The antibody Fv covered a patch of a DUF5988 family protein from Kitasatospora made of two strands and the turn between them, flanked by a partly helical stretch and the C-terminal loop. Every structure and binding effect described here was computed, not measured.

Target sequence: MALDTEPNTILEGGPANGLPEHERVRFLDAEQHVLKLPRGNRYEHFRRSHRTVRHEASESRVFEWTGSTRPAE

Starting Fv: VH: EVQLVESGAEVKKPGSSVKVSCKASGGTSRNYVITWVRQAPGQGLEWVGGFDAILGTANYAQKFQGRVTITADESTSTAYMELTSLTSEDTAVYYCARLDLDTSSFYHPWGQGTLVTVSS VL: DIQLTQSPSSLSASVGDRVTITCQASQDITDYLNWYQQKPGKAPNLLIYDADTLQTGVPSRFRGSGSGTDFTFTISSLQPEDIATYYCQQTYISSQTFGQGTRLEIK

A model of the two together, with the target as the first chain:
Amino acid sequence: MALDTEPNTILEGGPANGLPEHERVRFLDAEQHVLKLPRGNRYEHFRRSHRTVRHEASESRVFEWTGSTRPAE
Amino acid sequence: EVQLVESGAEVKKPGSSVKVSCKASGGTSRNYVITWVRQAPGQGLEWVGGFDAILGTANYAQKFQGRVTITADESTSTAYMELTSLTSEDTAVYYCARLDLDTSSFYHPWGQGTLVTVSS
Amino acid sequence: DIQLTQSPSSLSASVGDRVTITCQASQDITDYLNWYQQKPGKAPNLLIYDADTLQTGVPSRFRGSGSGTDFTFTISSLQPEDIATYYCQQTYISSQTFGQGTRLEIK
């Protein structure tokens, strides 16, 4: 899928640390403070931190991993 | 429980297209992931692609990029996989699998498989 | 891309034997590994997800373990109905992959 908007967010921590760049670097709306990401058999949760980092000459917001949830068992 | 029924076997000519359906029944949810996997005769399992209903996105294996489209119709609880520009190397059984992320128990059913035969 | 290498490719064992199959990933996939059983002419059937969790209804003789790159699948006491091919699958990155499979036969 091609993105129409410039990426502004980098995922860090937990399972995100080993993902390829195109899966860690993404666009999220400016007002979004949490991300519930379906991955494998579960959800991975991220929350906007106070940090930003430079990525390809622009500033990206850092979302930090806060844990996993699974479908009910 | 959720059951998946795929469309019937197909015989296709090289260069044509096939569209396999995968209908879910038995109390489905809107938050699900569909996976399409194929298996050529005597061979192992090969991931073709998937559809994430939660994000509304499809992902495809690189070897199929440009030839495969995976979609879903929520009004009929049916997922589709369309593969174009068929060759004899596409002869395989095509399976769908579904994970409903909102259910009270983990359950990951597979369809019965659809044999697609591409003969020259 | 993440390659999964299963060992052995095939094996023969007697009823009651302990059977062990391994799956090695080409990179760290944490615990994003599933194990499937496929009997001839049938769809694959999920046995174990997230490396070590049995799906509901799967007999307790099946067990998975491991994380990172090295994973093990064990049948503690082989039964006649366990004749099948077994596959590991990673779902860590979007481009999923399967191991090449291990064909299990009863002596």

H: and L: mark the binder's heavy and light chains, and target residues have no prefix. Numbering runs sequentially along each chain rather than following an antibody scheme.

In the starting model, N41 in the target's turn lay against H:L99 and H:F106 and hydrogen-bonded to L:N34 and L:D50. Light-chain aspartates paired with R42 and R70, CDR-H2 covered P38, and CDR-L3 ran along the stretch from P15 to E23. Each mutant was built on and compared with the template, meaning the best design so far.

The first mutant combined H:S104→W, L:Y49→R and L:D50→L, and computed binding went down sharply. L:D50 had formed salt bridges with R42 and R70 besides bonding to N41. Leucine can do neither, and the new arginine probably added repulsion near this basic patch. No reliable pose emerged, so that reading rested on the old contacts.

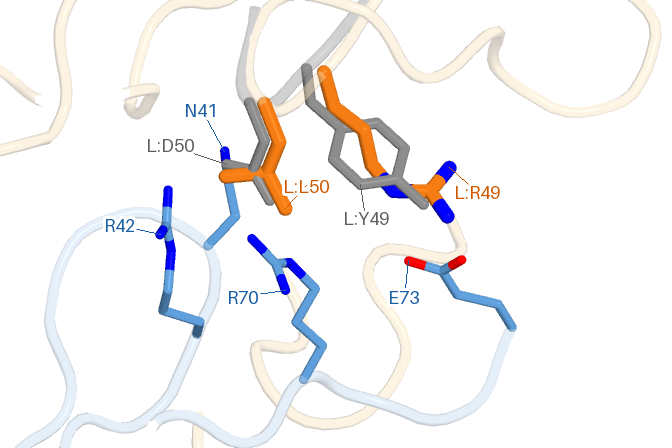
L:D50→L and L:Y49→R overlaid on the template pose near N41, R42 and R70, with old side chains gray, new ones orange and target residues blue. Each close-up shows one of several predicted models, with close polar atoms joined by dashes; the description keeps to bonds found in a majority of the models.

L:Y32→K, L:N34→G and L:I93→T were predicted to be very harmful. L:Y32 had lain against P15, R39 and R42 while hydrogen-bonding to E44, and L:I93 had touched P20. The new arrangement was uncertain, but lysine seemed a poor substitute for a ring between arginines, and glycine had no side chain to offer N41.

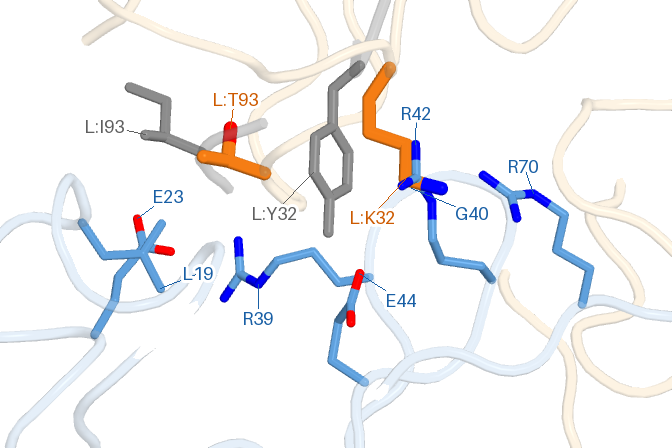
L:Y32→K and L:I93→T overlaid on the template pose, with L19, R39, R42 and E44.

With H:D52→L, H:T103→H and L:D31→S, computed binding fell steeply. H:D52 had rested on P38, while H:T103 only grazed P71 and A72. Removing the charge that paired L:D31 with R42 was a plausible cost, though the complex was too uncertain to confirm it.

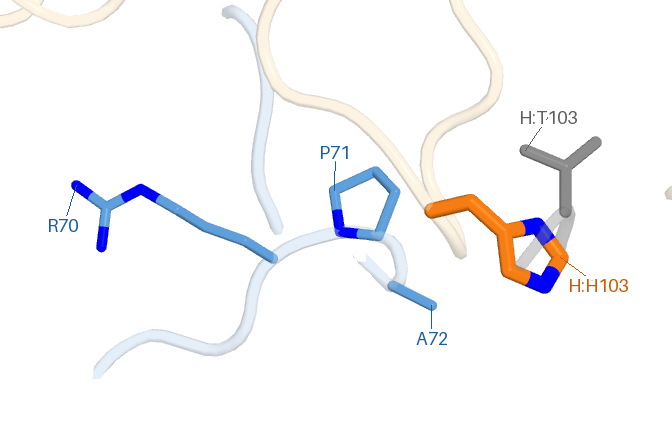
H:T103→H overlaid on the template pose beside R70, P71 and A72.

H:T103→P, L:T53→K and L:Y92→F were predicted to be helpful, and this mutant became the template. H:P103 formed a backbone-to-backbone hydrogen bond with A72, perhaps because proline restrained the loop. L:K53 packed against R70, where threonine had made no lasting contact, although this brought like charges together. L:F92 gave up tyrosine's hydrogen bonds to the backbone of P15, G18 and L19, yet stayed against G18 and L19 and kept its own backbone bond to R39. No single edit could be credited.

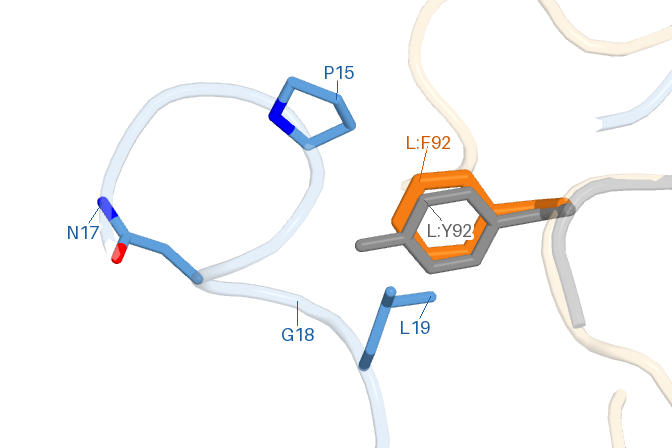
L:Y92→F beside P15, N17, G18 and L19.

Computed binding went far down with H:L101→N, L:Y32→I and L:Y49→T. In the template, H:L101 lay against N41, Y43 and P71, while L:Y32 and L:Y49 hydrogen-bonded to E44 and E73 respectively. The mutant could not be placed reliably; presumably asparagine suited the Y43 and P71 rings poorly, and the shorter light-chain residues could not reach the glutamates.

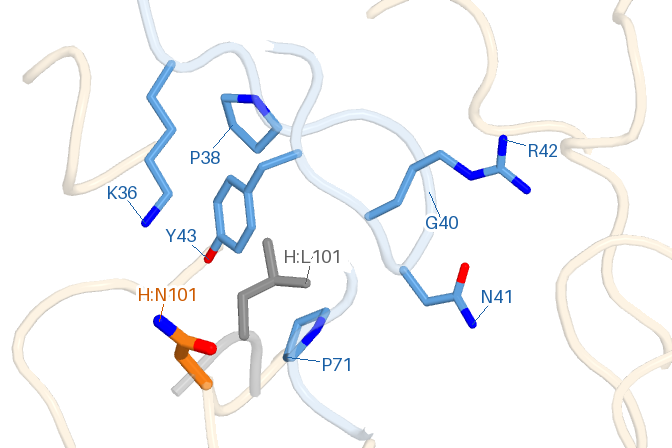
H:L101→N among N41, Y43 and P71.

Next came L:Y32→F, L:D50→G and L:S94→W, predicted to be strongly harmful. These edits removed the hydroxyl that bonded to E44, the carboxylate serving N41, R42 and R70, and the hydroxyl that bonded to E23. That loss of polar partners was a likely cause, though no dependable pose was obtained.

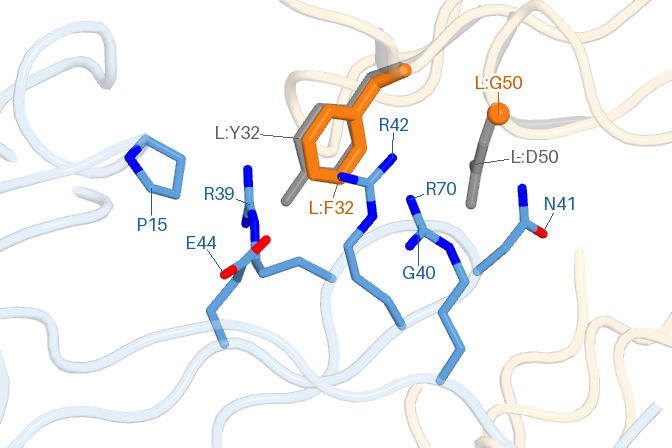
L:Y32→F and L:D50→G overlaid on the template pose, with N41, R42, E44 and R70.

L:D31→W, L:Y32→N and L:Y49→S sent computed binding down a long way. The template's L:D31 paired with R42 and R70, and tryptophan replaced that charge with bulk. Shrinking the tyrosines probably also uncovered the stretch from R39 to R42, but the new contacts could not be established.

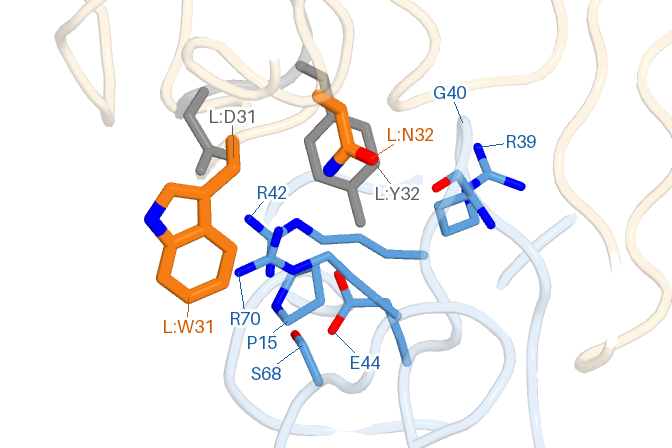
L:Y32→N and L:D31→W near R39, R42, E44 and R70.

With H:L101→F, H:P103→T and L:T91→N, computed binding went up, and all three edits were carried into the template. H:F101 kept leucine's contacts with N41, Y43 and P71 and also reached R42. L:N91 settled against G40, which threonine had only brushed, and hydrogen-bonded to N41. The restored H:T103 made a backbone bond with P71 in place of proline's with A72. Nearby, H:D102 gained packing and a hydrogen bond with Y43 and H:L99 reached P71, while L:Y49 eased off N41. Together the edits appeared to enclose the turn more snugly.

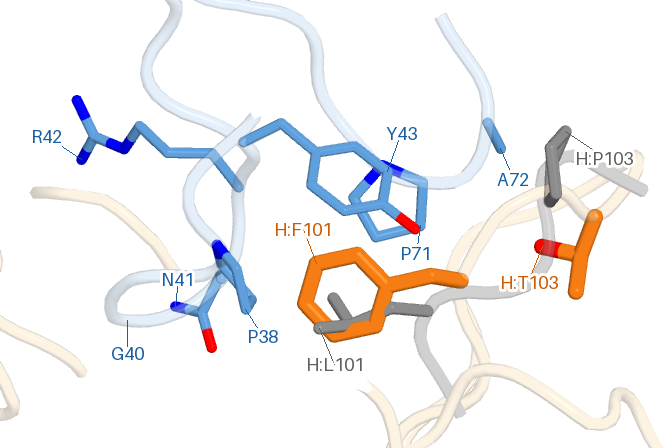
H:L101→F and H:P103→T with N41, R42, Y43, P71 and A72.

The mutant carrying H:D52→S, L:Q27→R and L:N34→K was predicted to be very harmful. H:S52 largely lost the contact with P38, while L:R27 gained a bond to the G18 backbone. L:K34 still bonded to N41, but H:F101 lost its packing there and H:L99 left P71. A long, charged side chain may have disturbed the fit around N41.

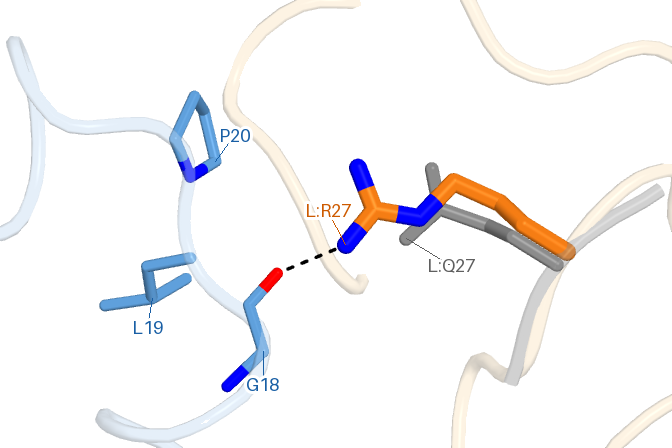
L:Q27→R beside G18, L19 and P20.

A large drop in computed binding followed H:I54→L, L:F92→Y and L:S95→Y. H:I54 had touched P38 and Y43, whereas L:S95 had no lasting target contact. Since the starting design had accommodated L:Y92, crowding by L:Y95 or the altered branching of H:L54 seemed plausible, but with no trustworthy pose the cause stayed open.

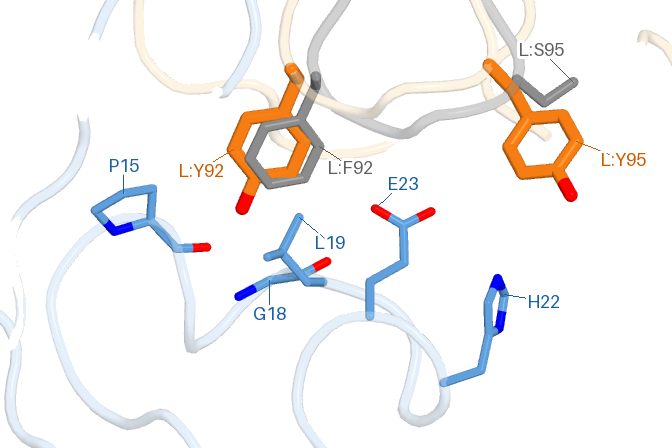
L:F92→Y and L:S95→Y overlaid on the template pose near G18, L19, H22 and E23.

H:S105→K, L:N91→V and L:I93→A were predicted to do considerable harm. Valine still touched G40 but could not hydrogen-bond to N41, and alanine no longer reached P20. H:F101 also slipped off N41. H:K105 merely grazed A72, as serine had, so the light-chain edits looked the likelier cause.

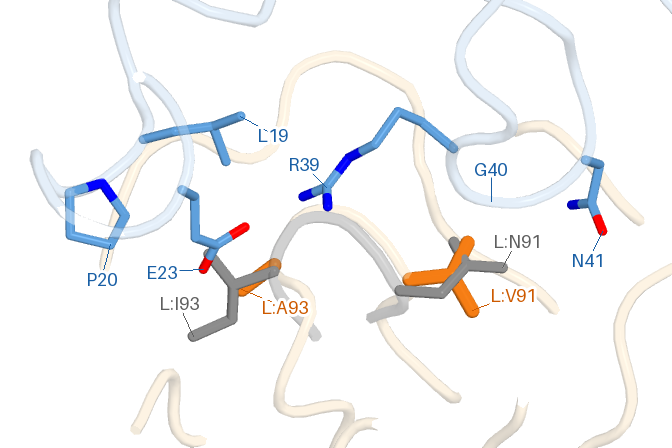
L:N91→V and L:I93→A with L19, P20, G40 and N41.

For H:L99→V, H:H108→N and L:Y32→F, computed binding went down heavily. Valine lost leucine's packing with N41 and P71, and H:N108 lost histidine's faint contact with N41. L:F32 stayed against R39, G40 and R42 but lacked the bond to E44, and H:D102 let go of Y43. Both leucine's reach and tyrosine's hydroxyl may have mattered.

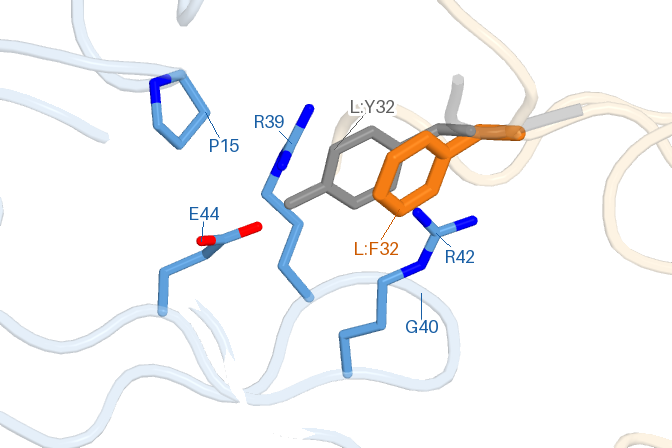
L:Y32→F among P15, R39, G40, R42 and E44.

H:N31→V, H:I54→F and L:N34→Q were predicted to be harmful. H:V31 gained contact with P38, and L:Q34 preserved the bond to N41. However, H:F54 kept P38 while losing Y43, and neighbouring H:L55 came away from L37 and P38, suggesting that the larger ring unseated CDR-H2.

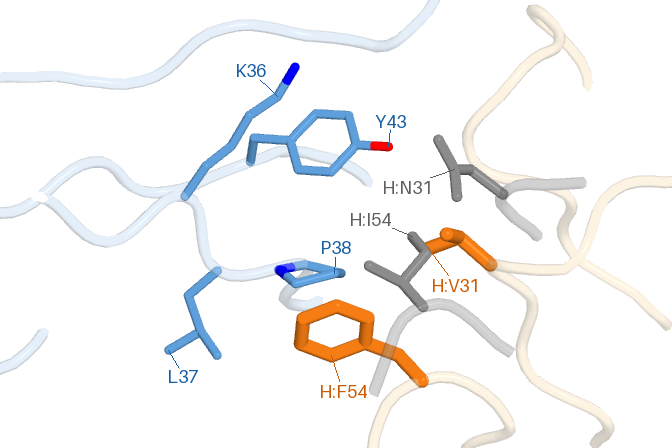
H:I54→F and H:N31→V near K36, L37, P38 and Y43.

After H:F101→G, L:Y49→R and L:N91→I, computed binding was far lower. Glycine deleted the ring spanning N41, R42, Y43 and P71, and isoleucine removed an amide partner for N41. Arginine may also have been unwelcome near R70, although the model was too uncertain to show where it went.

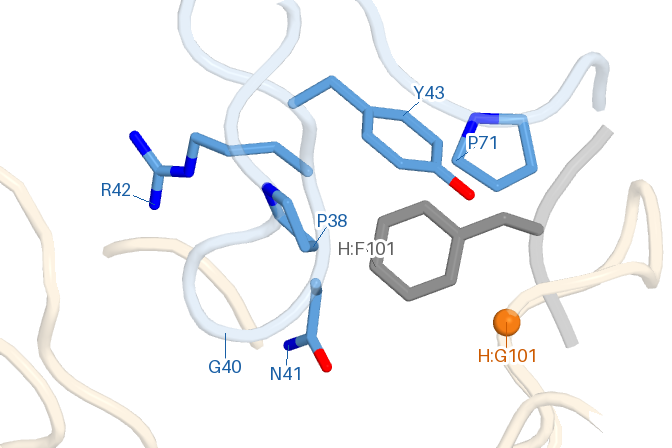
H:F101→G beside N41, R42, Y43 and P71.

H:F106→V, L:K53→T and L:N91→E brought computed binding down. H:V106 retained P71 but lost N41, as did H:L99 and H:F101 in the case of N41, and L:T53 no longer touched R70. L:E91 kept the G40 contact and N41 hydrogen bond. New links from H:D102 to K36 and from H:H108 to N41 apparently did not repay the lost packing.

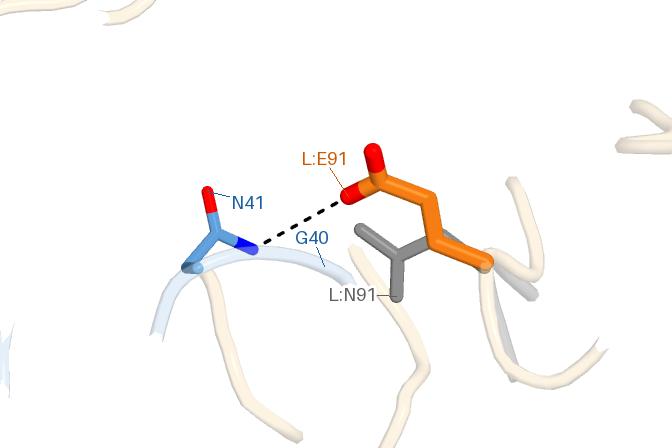
L:N91→E next to G40 and N41.

L:K53→T, L:N91→T and L:F92→Y, which restored the starting light chain, were predicted to be severely harmful. Tyrosine regained its bonds to the backbone of P15, G18 and L19, but L:T53 lost R70, L:T91 lost the N41 bond, and H:F101 came off N41. The template's advantage therefore seemed to depend on these light-chain positions as a group, even with H:F101 present.

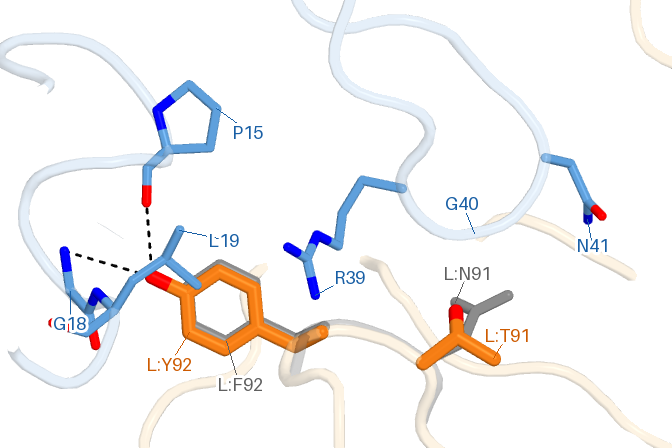
L:F92→Y and L:N91→T with P15, G18, L19, G40 and N41.

Computed binding dropped greatly with H:F101→I, L:D31→W and L:Y32→W. The edits removed a ring contacting Y43 and P71, a charge paired with R42 and R70, and the hydroxyl bonded to E44. Adjacent tryptophans may also have crowded CDR-L1, though no credible pose was available to check.

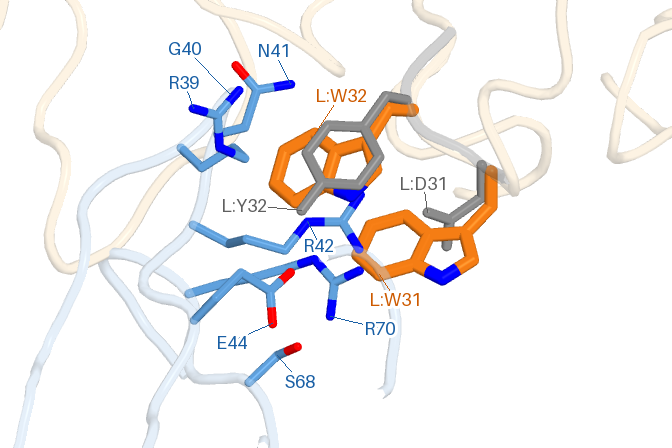
L:Y32→W and L:D31→W overlaid on the template pose near R39, R42, E44 and R70.

The best design overall was the eighth mutant, with a confidently modelled interface and predicted binding far above that of the start. It carried H:L101→F, L:T53→K, L:T91→N and L:Y92→F, with H:T103 back to its original identity.

Final Fv: VH: EVQLVESGAEVKKPGSSVKVSCKASGGTSRNYVITWVRQAPGQGLEWVGGFDAILGTANYAQKFQGRVTITADESTSTAYMELTSLTSEDTAVYYCARLDFDTSSFYHPWGQGTLVTVSS VL: DIQLTQSPSSLSASVGDRVTITCQASQDITDYLNWYQQKPGKAPNLLIYDADKLQTGVPSRFRGSGSGTDFTFTISSLQPEDIATYYCQQNFISSQTFGQGTRLEIK

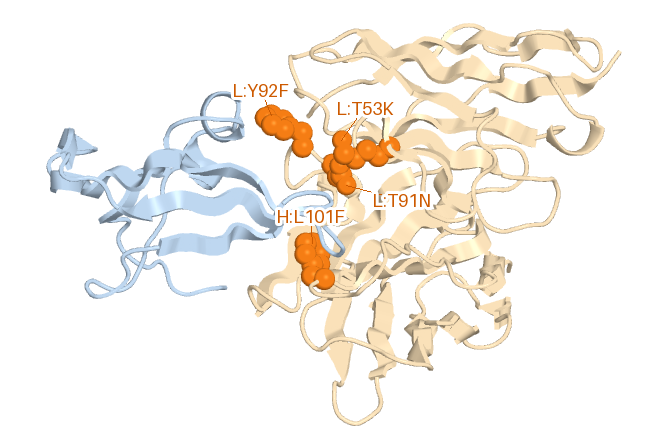
The whole final complex, with the target pale blue, the binder pale orange and side chains that differ from the start as orange spheres.

Because edits always came in groups, the preferences at single positions remained inferences. Above all, the predictions favored enclosing N41 with short amides at L:N34 and L:N91 and sizeable hydrophobic side chains at H:L99, H:F101 and H:F106, which also covered P71. They favored acids at L:D31 and L:D50 facing R42 and R70, and a tyrosine at L:Y32, whose ring lay against R39 and R42 while its hydroxyl reached E44. At the edges, they favored aliphatic H:I54 and H:L55 over P38, hydrophobic L:F92 and L:I93 along G18 to P20, and a small hydroxyl at L:S94 for E23. L:K53 was accommodated beside R70 despite its charge.

The changes to avoid, by these predictions, were removing the light-chain acids, replacing L:Y32, shrinking the hydrophobic residues around N41, and swapping its amide partners for longer, charged or nonpolar side chains. Extra hydrogen bonds at the rim did not rescue mutants whose modelled packing around N41 had loosened.